The target is a putative glutathione-dependent formaldehyde-activating enzyme from Halomonas elongata: MLLEGSCHCGAVRFRVVSPHPYPFNRCYCSICRKTAGGGGYAINLSGDADTLVVHGAEHTSIYQAEIDGLTSPGERHFCSRCASALWVFDPRWPELVHPFASAIDSDLPRPPERVHLMLENKPDWVEIESREQDRCFAGYPDESIAEWHARLGLEEG

The starting design is an 86-residue minibinder: GRRLSLAERFEREFERLLERFERGEISPEEFRDELAALLREYAGDDADLRSRGYAFMMEMDDAYPERIREEMERFVRLLEEVEAAR

Folding the sequences together gives this model.
Amino acid sequence: MLLEGSCHCGAVRFRVVSPHPYPFNRCYCSICRKTAGGGGYAINLSGDADTLVVHGAEHTSIYQAEIDGLTSPGERHFCSRCASALWVFDPRWPELVHPFASAIDSDLPRPPERVHLMLENKPDWVEIESREQDRCFAGYPDESIAEWHARLGLEEG
Amino acid sequence: GRRLSLAERFEREFERLLERFERGEISPEEFRDELAALLREYAGDDADLRSRGYAFMMEMDDAYPERIREEMERFVRLLEEVEAAR
């Protein structure tokens, strides 16, 4: 599937092919929560790095998280003009790129279920709107899905 | 004799790497780099294994997991499934 995206101000536009567009991988880790500026998570999509085409690349900047004195090799690319989060590229995985669903302008398919991961790091004020088909994990991937479903997913929508 | 399965080889390499880190023989940065390389090697071209390895390294970048062996069990189970499907 071809994905087309942009920053809010339009200075950066990009295209990437996604072999597995599951736009509901909601990552609640502290890095995603703080750098995406949304409702406590980021939605990371899968993309083929070899297919990434960027217009306006001179308007992108890179952030590499620093946790406990260690710098992550993961590159969080964002628009230097409007701060829009665009994609993650990790040179340890040079064939992969992960655009944020928030930056995508083309239609995204609805997967049969959503995946909520890194829930161990989710602040209490962030509420999860999970459905019975969703998968919830304290980390990534499966940690005690049944425990999360018992607390969150057994309420009828 | 019996040859190790893909999952058994991964477990053996992971435990050796983890023991080196726990003994202080390699730095946290070296451990992250070597673990990422190991996950990438065993994922090969399998999309689910690649996604799983990447996501685990995202978790490592946020916080070192206290129960890292249990976290790696998820990757091992997926390796077993991929190998059994071939």
């Amino acid at each position: 599937m071809l994905l087309e995206g942009s920053c809010h101000c339009g200075a950066v536009r990009f295209r990437v092919v996604s072999p597995h567009p599951y736009p509901f991988n909601r990552c609640y880790c502290s890095i995603c929560r703080k750098t995406a500026g949304g409702g406590g998570y980021a939605i990371n999509l899968s993309g083929d790095a070899d297919t990434l085409v960027v217009h306006g690349a001179e308007h992108t900047s890179i952030y590499q998280a620093e946790i406990d004195g260690l710098t992550s090799p993961g590159e969080r690319h964002f628009c230097s003009r409007c701060a829009s989060a665009l994609w993650v590229f990790d040179p340890r995985w040079p064939e992969l790129v992960h655009p944020f669903a928030s930056a995508i302008d083309s239609d995204l398919p609805r997967p049969p279920e959503r995946v909520h991961l890194m829930l161990e790091n989710k602040p209490d004020w962030v509420e999860i709107e999970s459905r019975e088909q969703d998968r919830c994990f304290a980390g990534y991937p499966d940690e005690s899905i049944a425990e999360w479903h018992a607390r969150l997913g057994l309420e009828e929508g | 004799g019996r040859r190790l399965s893909l999952a058994e080889r991964f477990e053996r390499e992971f435990e050796r790497l983890l023991e080196r880190f726990e003994r202080g023989e390699i730095s946290p940065e070296e451990f992250r780099d070597e673990l990422a390389a190991l996950l990438r090697e065993y994922a090969g071209d399998d999309a689910d294994l690649r996604s799983r390895g990447y996501a685990f390294m995202m978790e490592m970048d946020d916080a070192y997991p206290e129960r890292i062996r249990e976290e790696m069990e998820r990757f091992v189970r997926l390796l077993e499934e991929v190998e059994a499907a071939r």

The site consists largely of target loops, including an aromatic and charged stretch from Asp90 to His98, with further patches around Cys29, Leu70 and Tyr140. The binder meets them mainly with helix 3, flanked by helices 2 and 4. All structures here are predicted, and every outcome is computed from them rather than measured.

## Step 1: Position 54

Binder Tyr54, in helix 3, rests against target Asp90, Trp93 and His98. What does Tyr54Asn do?

Result: It outperforms the start in silico and becomes the running best. Asn54 hydrogen-bonds to target Asp90 and His98 and touches Trp93 and Leu96. A smaller side chain probably fits this partly polar spot more easily.

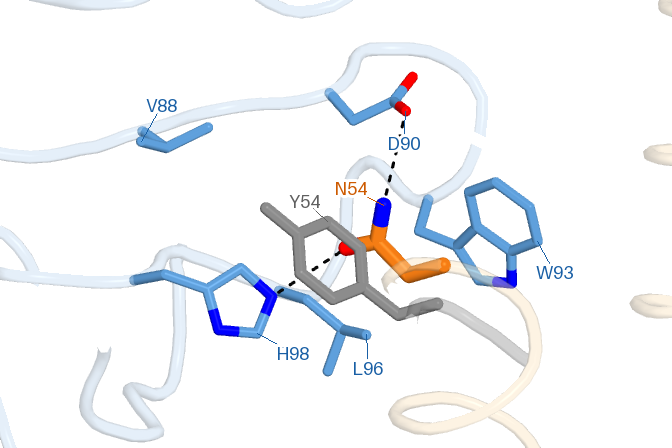
Tyr54Asn, with the old side chain gray, the new one orange, and target residues including Asp90, Trp93 and His98 blue. Here and below, any dashes link polar atoms that lie close in one sampled model; the text goes by what most predictions agree on, which may be fewer bonds.

## Step 2: Polar contacts along helix 3

Binder Arg50 contacts target Trp93 and Glu95, Asn54 bonds to Asp90 and His98, and Asp62 bonds to Ser30. How does Arg50Ser + Asn54Tyr + Asp62Asn fare?

Result: It scores far below the running best, with no reliable placement on the target. Undoing step 1 and removing the salt bridge to target Glu95 may both contribute.

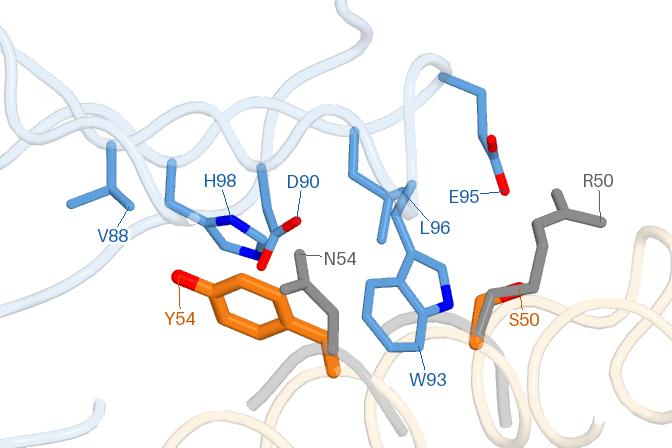
Asn54Tyr and Arg50Ser near target Asp90, Trp93, Glu95 and His98.

## Step 3: The middle and end of helix 3

Binder Asn54 bonds to target Asp90 and His98, Met57 touches Trp93, Glu59 meets Met118 and Tyr140, and Asp62 bonds to Ser30. What follows from Asn54Gly + Met57Ile + Glu59His + Asp62Gln?

Result: Predicted binding is stronger, and all four edits carry forward. Ile57 lies against target Asp90 and Trp93, His59 against Cys27 and Cys29, and Gln62 against Cys29 and Ile31, while Gly54 makes little contact. New packing, or shedding two negative charges near an acidic target, may outweigh the lost hydrogen bonds.

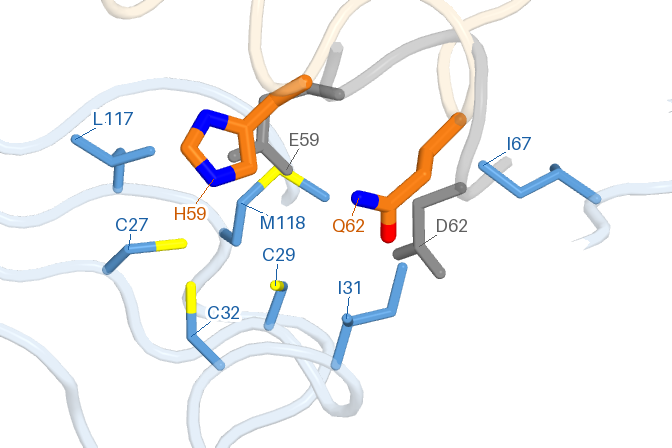
Asp62Gln and Glu59His near target Cys27, Cys29 and Ile31.

## Step 4: Helix 3 and the following loop

Binder Gly53 grazes target Trp93, Asp61 bonds to Ser72 and pairs with Arg92, and binder Tyr64 has no lasting contact. Does Gly53Ile + Asp61Phe + Tyr64Asn help or hurt?

Result: The set is predicted to be very harmful and is dropped. No dependable complex emerges. Phenylalanine cannot replace aspartate's polar bonds, and isoleucine may crowd target Trp93.

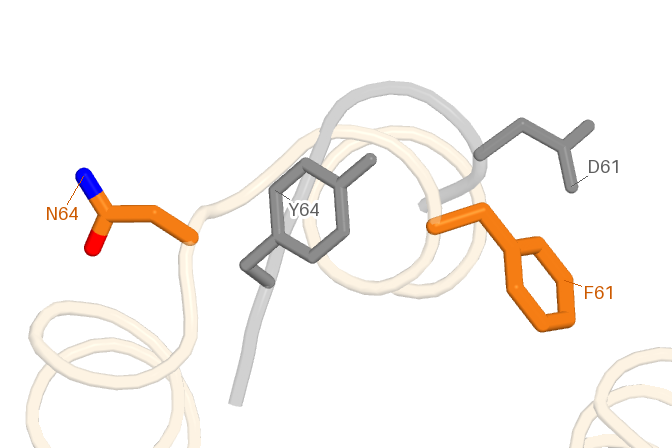
Asp61Phe and Tyr64Asn, with the old binder laid onto the new pose and no target residue close enough to draw.

## Step 5: Position 52

Binder Arg52, in helix 3, has no consistent target partner in the running best. What happens with Arg52His?

Result: It underperforms in silico, so arginine stays. His52 reaches target Ser144, but binder Met58 loses target Val88 and binder Arg67 loses its salt bridge to Glu120. Those indirect losses may outweigh the gain.

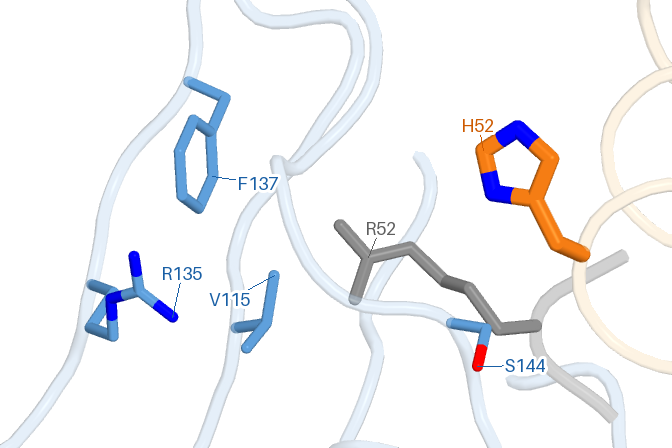
Arg52His with target Val115, Arg135, Phe137 and Ser144.

## Step 6: Across three helices

Binder Glu29, in helix 2, only brushes target Leu70. Binder Ala55 in helix 3 and Glu81 in helix 4 lack stable contacts. How does Glu29Gln + Ala55Gln + Glu81Arg compare?

Result: It scores above the running best and replaces it. Gln29 settles against target Leu70, Gln55 skims the Tyr140 region, and Arg81 forms a salt bridge with Glu147. Better charge matching is plausible, though no edit is tested alone.

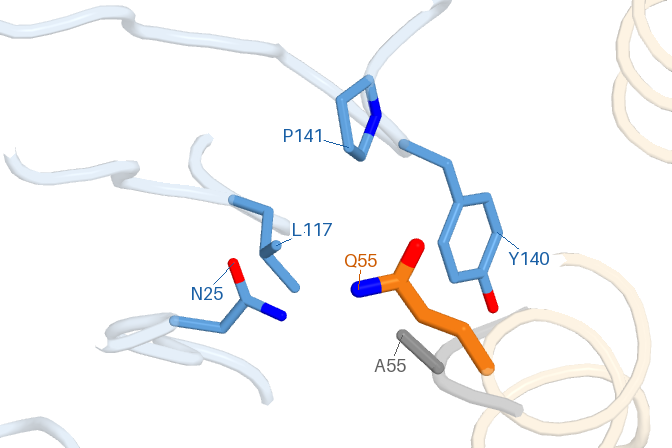
Ala55Gln with target Asn25, Leu117, Tyr140 and Pro141.

## Step 7: Helices 3 and 4

Binder Gln55 lightly touches the region around target Tyr140, Met58 rests on Asn44 and His98, and the binder's Arg67 and Arg81 pair with target Glu120 and Glu147. What does Gln55Tyr + Met58His + Arg67His + Arg81Asn bring?

Result: Predicted binding is far weaker, with no credible docking, and the set is discarded. Giving up two salt bridges while putting rigid rings into the interface may be responsible.

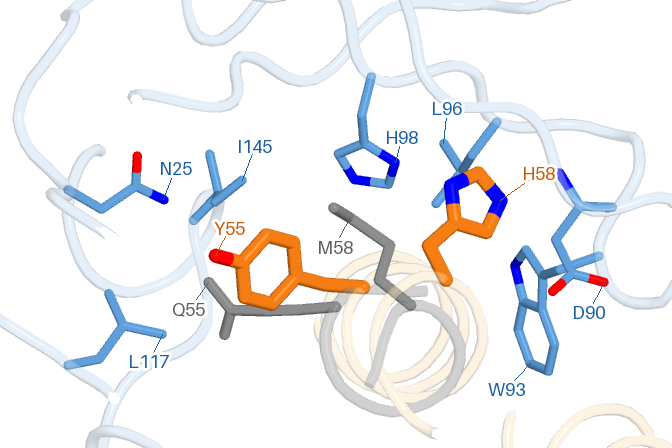
Met58His and Gln55Tyr near target Asn25, Trp93, His98 and Leu117.

## Step 8: Position 48

Binder Asp48, near the start of helix 3, sits against target Ser144 and Ala146. What is the effect of Asp48Asn?

Result: It is predicted to be harmful and is not kept. Asn48 retains both neighbours and binder Pro28 gains target Leu70, so the contacts do not explain the drop. One possibility is that a negative charge helps stabilize this end of the helix.

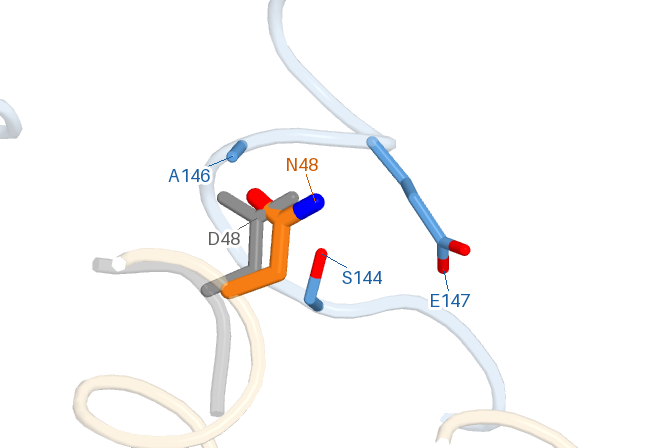
Asp48Asn with target Ser144, Ala146 and Glu147.

## Step 9: Positions 29, 59, 78 and 81

Binder Gln29 touches target Leu70, and His59 contacts Cys27 and Cys29 and hydrogen-bonds to Tyr140. In helix 4, Leu78 meets target Ser144 and Arg81 pairs with Glu147. Where does Gln29Trp + His59Asn + Leu78Asn + Arg81Asn land?

Result: It scores below the running best, which stands. Trp29 spreads over target Ile67, Leu70, Ser72 and Pro73, but binder Asn59 and Asn78 hardly engage, and Asn81 makes only a hydrogen bond to Glu147. The shorter reach of the asparagines may cost more than tryptophan adds.

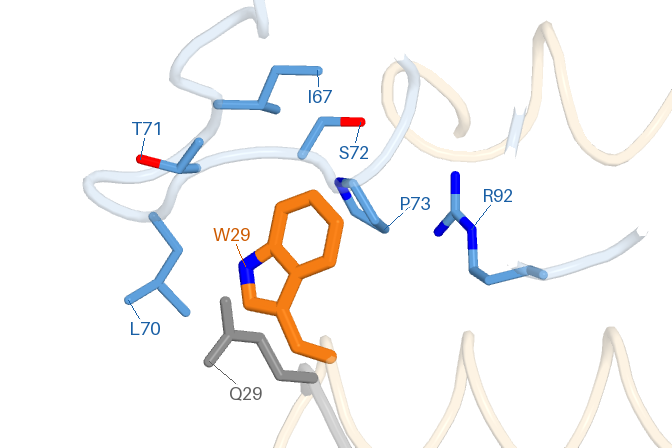
Gln29Trp with target Ile67, Leu70, Ser72 and Pro73.

## Step 10: In and around helix 3

Binder Gly53 and Gly54 both graze target Trp93, while the binder's Asp45 in a loop and Pro65 in helix 4 have no regular partners. What comes of Asp45Glu + Gly53Ile + Gly54Ala + Pro65Ile?

Result: This is expected to be a much weaker binder and is set aside. It cannot be placed with confidence. Added bulk may hold helix 3 off the target, and losing proline may alter the turn into helix 4.

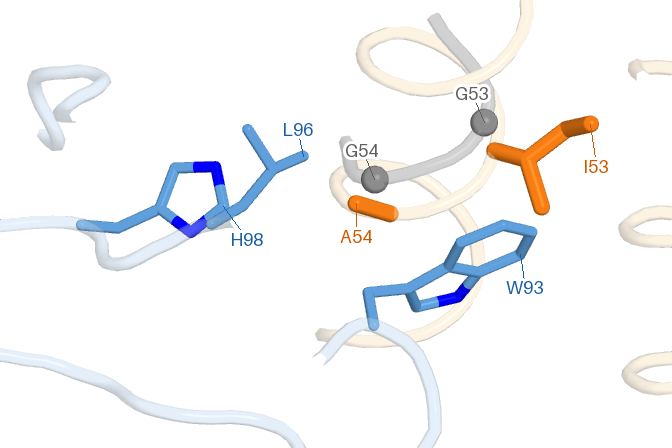
Gly54Ala and Gly53Ile near target Trp93, Leu96 and His98.

## Step 11: Helices 2 and 3

Binder Gln29 contacts target Leu70, Gln55 skims Tyr140 and its neighbours, and Ile57 lies against Asp90, Arg92 and Trp93. How does Gln29Leu + Gln55Tyr + Ile57Arg perform?

Result: It greatly underperforms in silico, finds no convincing position and is dropped. Arg57 could be repelled by target Arg92. Tyr55, also present in step 7, may be too large.

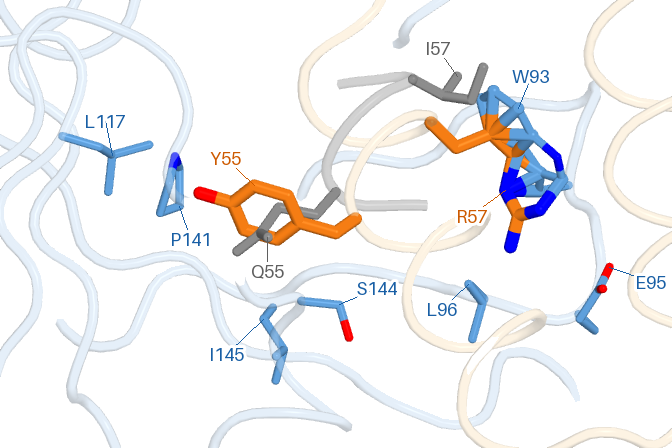
Gln55Tyr and Ile57Arg with target Trp93, Glu95, Leu117 and Pro141.

## Step 12: The start of helix 3

Binder Ala47 has no persistent contact, Asp48 meets target Ser144 and Ala146, and Gly53 brushes Trp93. What does Ala47Pro + Asp48Asn + Gly53Ile change?

Result: Predicted binding is much weaker, and the running best holds. Asn48 only grazes target Glu147. Ile53 now presses on target Trp93, but binder Leu39 and Ala43 lose that ring, suggesting that the new bulk displaces helix 2. Asp48Asn, already unfavorable alone, may contribute.

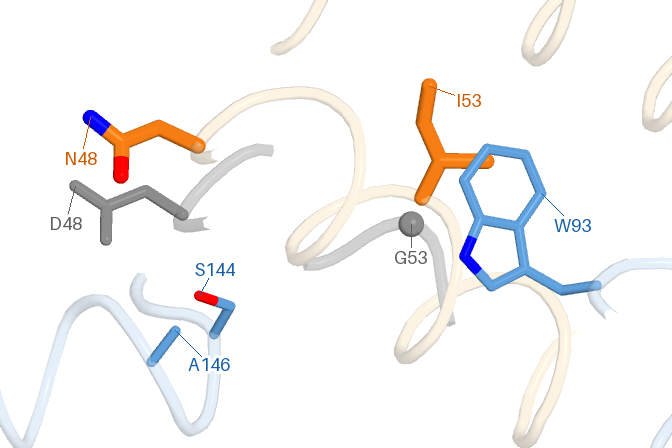
Asp48Asn and Gly53Ile with target Trp93, Ser144 and Ala146.

## Step 13: Three arginines and a glycine

Binder Arg32 lies near the like-charged target Arg92, Arg52 brushes Pro141, Gly54 skims Trp93, Leu96 and His98, and Arg67 pairs with Glu120. Does Arg32Tyr + Arg52Phe + Gly54Tyr + Arg67Glu help or hurt?

Result: It scores far below the running best and is discarded. Tyr32 makes little contact, Phe52 meets target Tyr140, and Tyr54 packs widely and bonds to the backbone of target Val88 and Asp90. Glu67, however, now faces target Glu120. That repulsion, along with binder Leu39 losing target Trp93, may outweigh the added contacts.

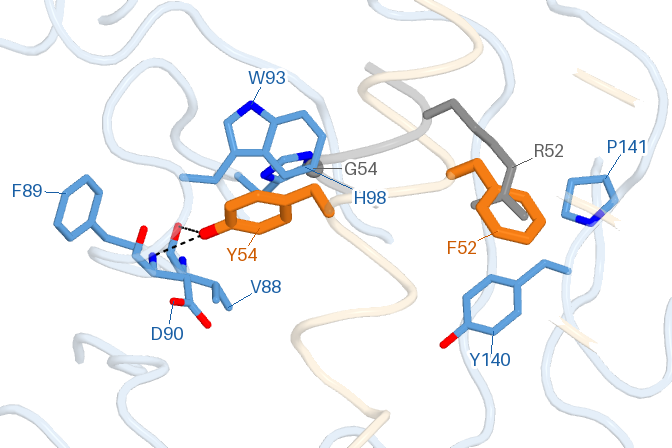
Gly54Tyr and Arg52Phe with target Val88, Asp90, Trp93 and Tyr140.

## Step 14: Positions 52, 53, 57 and 74

Binder Arg52 and Gly53 graze target Pro141 and Trp93 respectively. Ile57 contacts target Asp90, Arg92 and Trp93, and Arg74 in helix 4 touches Asp142. What follows from Arg52Val + Gly53Tyr + Ile57Tyr + Arg74Leu?

Result: The set is predicted to be strongly harmful and is not kept. The binder's position becomes uncertain, perhaps because two new rings cannot fit around target Trp93.

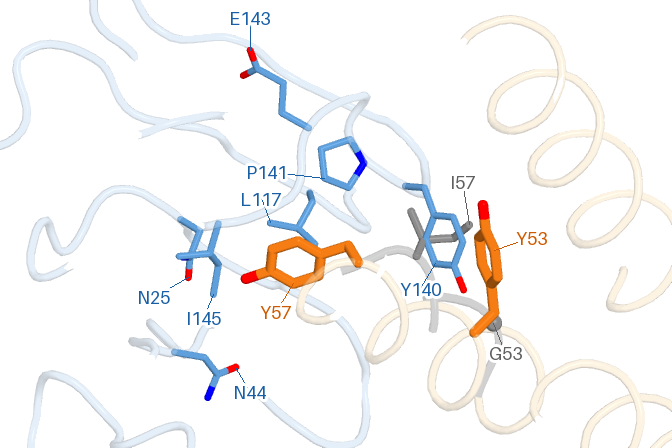
Ile57Tyr and Gly53Tyr, with the old binder laid onto the new pose, near target Asn25, Asn44, Leu117 and Tyr140.

## Step 15: Positions 48, 55, 62 and 81

Binder Asp48 meets target Ser144 and Ala146, Gln55 skims the Tyr140 region, Gln62 touches Cys29 and Ile31, and Arg81 pairs with Glu147. How does Asp48Arg + Gln55Ala + Gln62Ile + Arg81Glu fare?

Result: It is expected to be a weaker binder than the running best. Arg48 reaches target Glu147 and Ile62 contacts Cys29 and Ile67, but binder Ala55 hardly engages and Glu81 has no partner. The lost salt bridge is one likely cost.

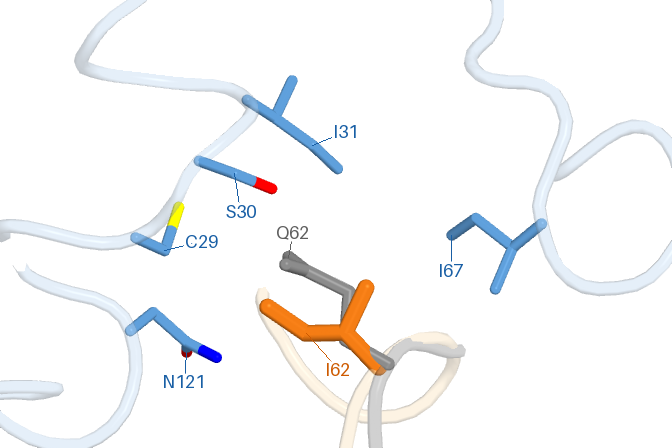
Gln62Ile with target Cys29, Ile31 and Ile67.

## What the predictions favor

The overall best comes from step 6 and scores far above the start, with moderate confidence in its predicted interface. It carries Glu29Gln + Tyr54Gly + Ala55Gln + Met57Ile + Glu59His + Asp62Gln + Glu81Arg.

Its sequence is: GRRLSLAERFEREFERLLERFERGEISPQEFRDELAALLREYAGDDADLRSRGGQFIMHMDQAYPERIREEMERFVRLLERVEAAR

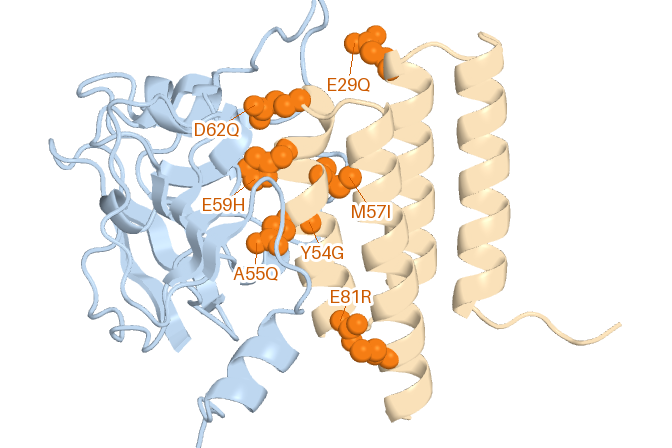
The final complex, with the target pale blue, the binder pale orange and side chains that differ from the start as orange spheres.

The predictions favor surrounding target Trp93 with nonpolar surface from binder Leu39, Ala43, Ile57 and the stem of Arg40, with small residues at 53 and 54. Farther along helix 3, flexible Met58 meets target Asn44 and His98, the His59 ring spans target Cys27, Cys29 and Tyr140, and Gln62 covers target Cys29 and Ile31.

They also favor matched charges: binder Arg40, Arg67 and Arg81 opposite target Glu95, Glu120 and Glu147, and binder Asp61 opposite target Arg92. Single edits support Asp over Asn at binder position 48, Arg over His at 52, and Asn over Tyr at 54. The other preferences rest on grouped edits or contacts alone and are less certain. With that caution, the predictions favor avoiding bulk at 53 to 55, arginine or tyrosine at 57, and acids at 67 and 81.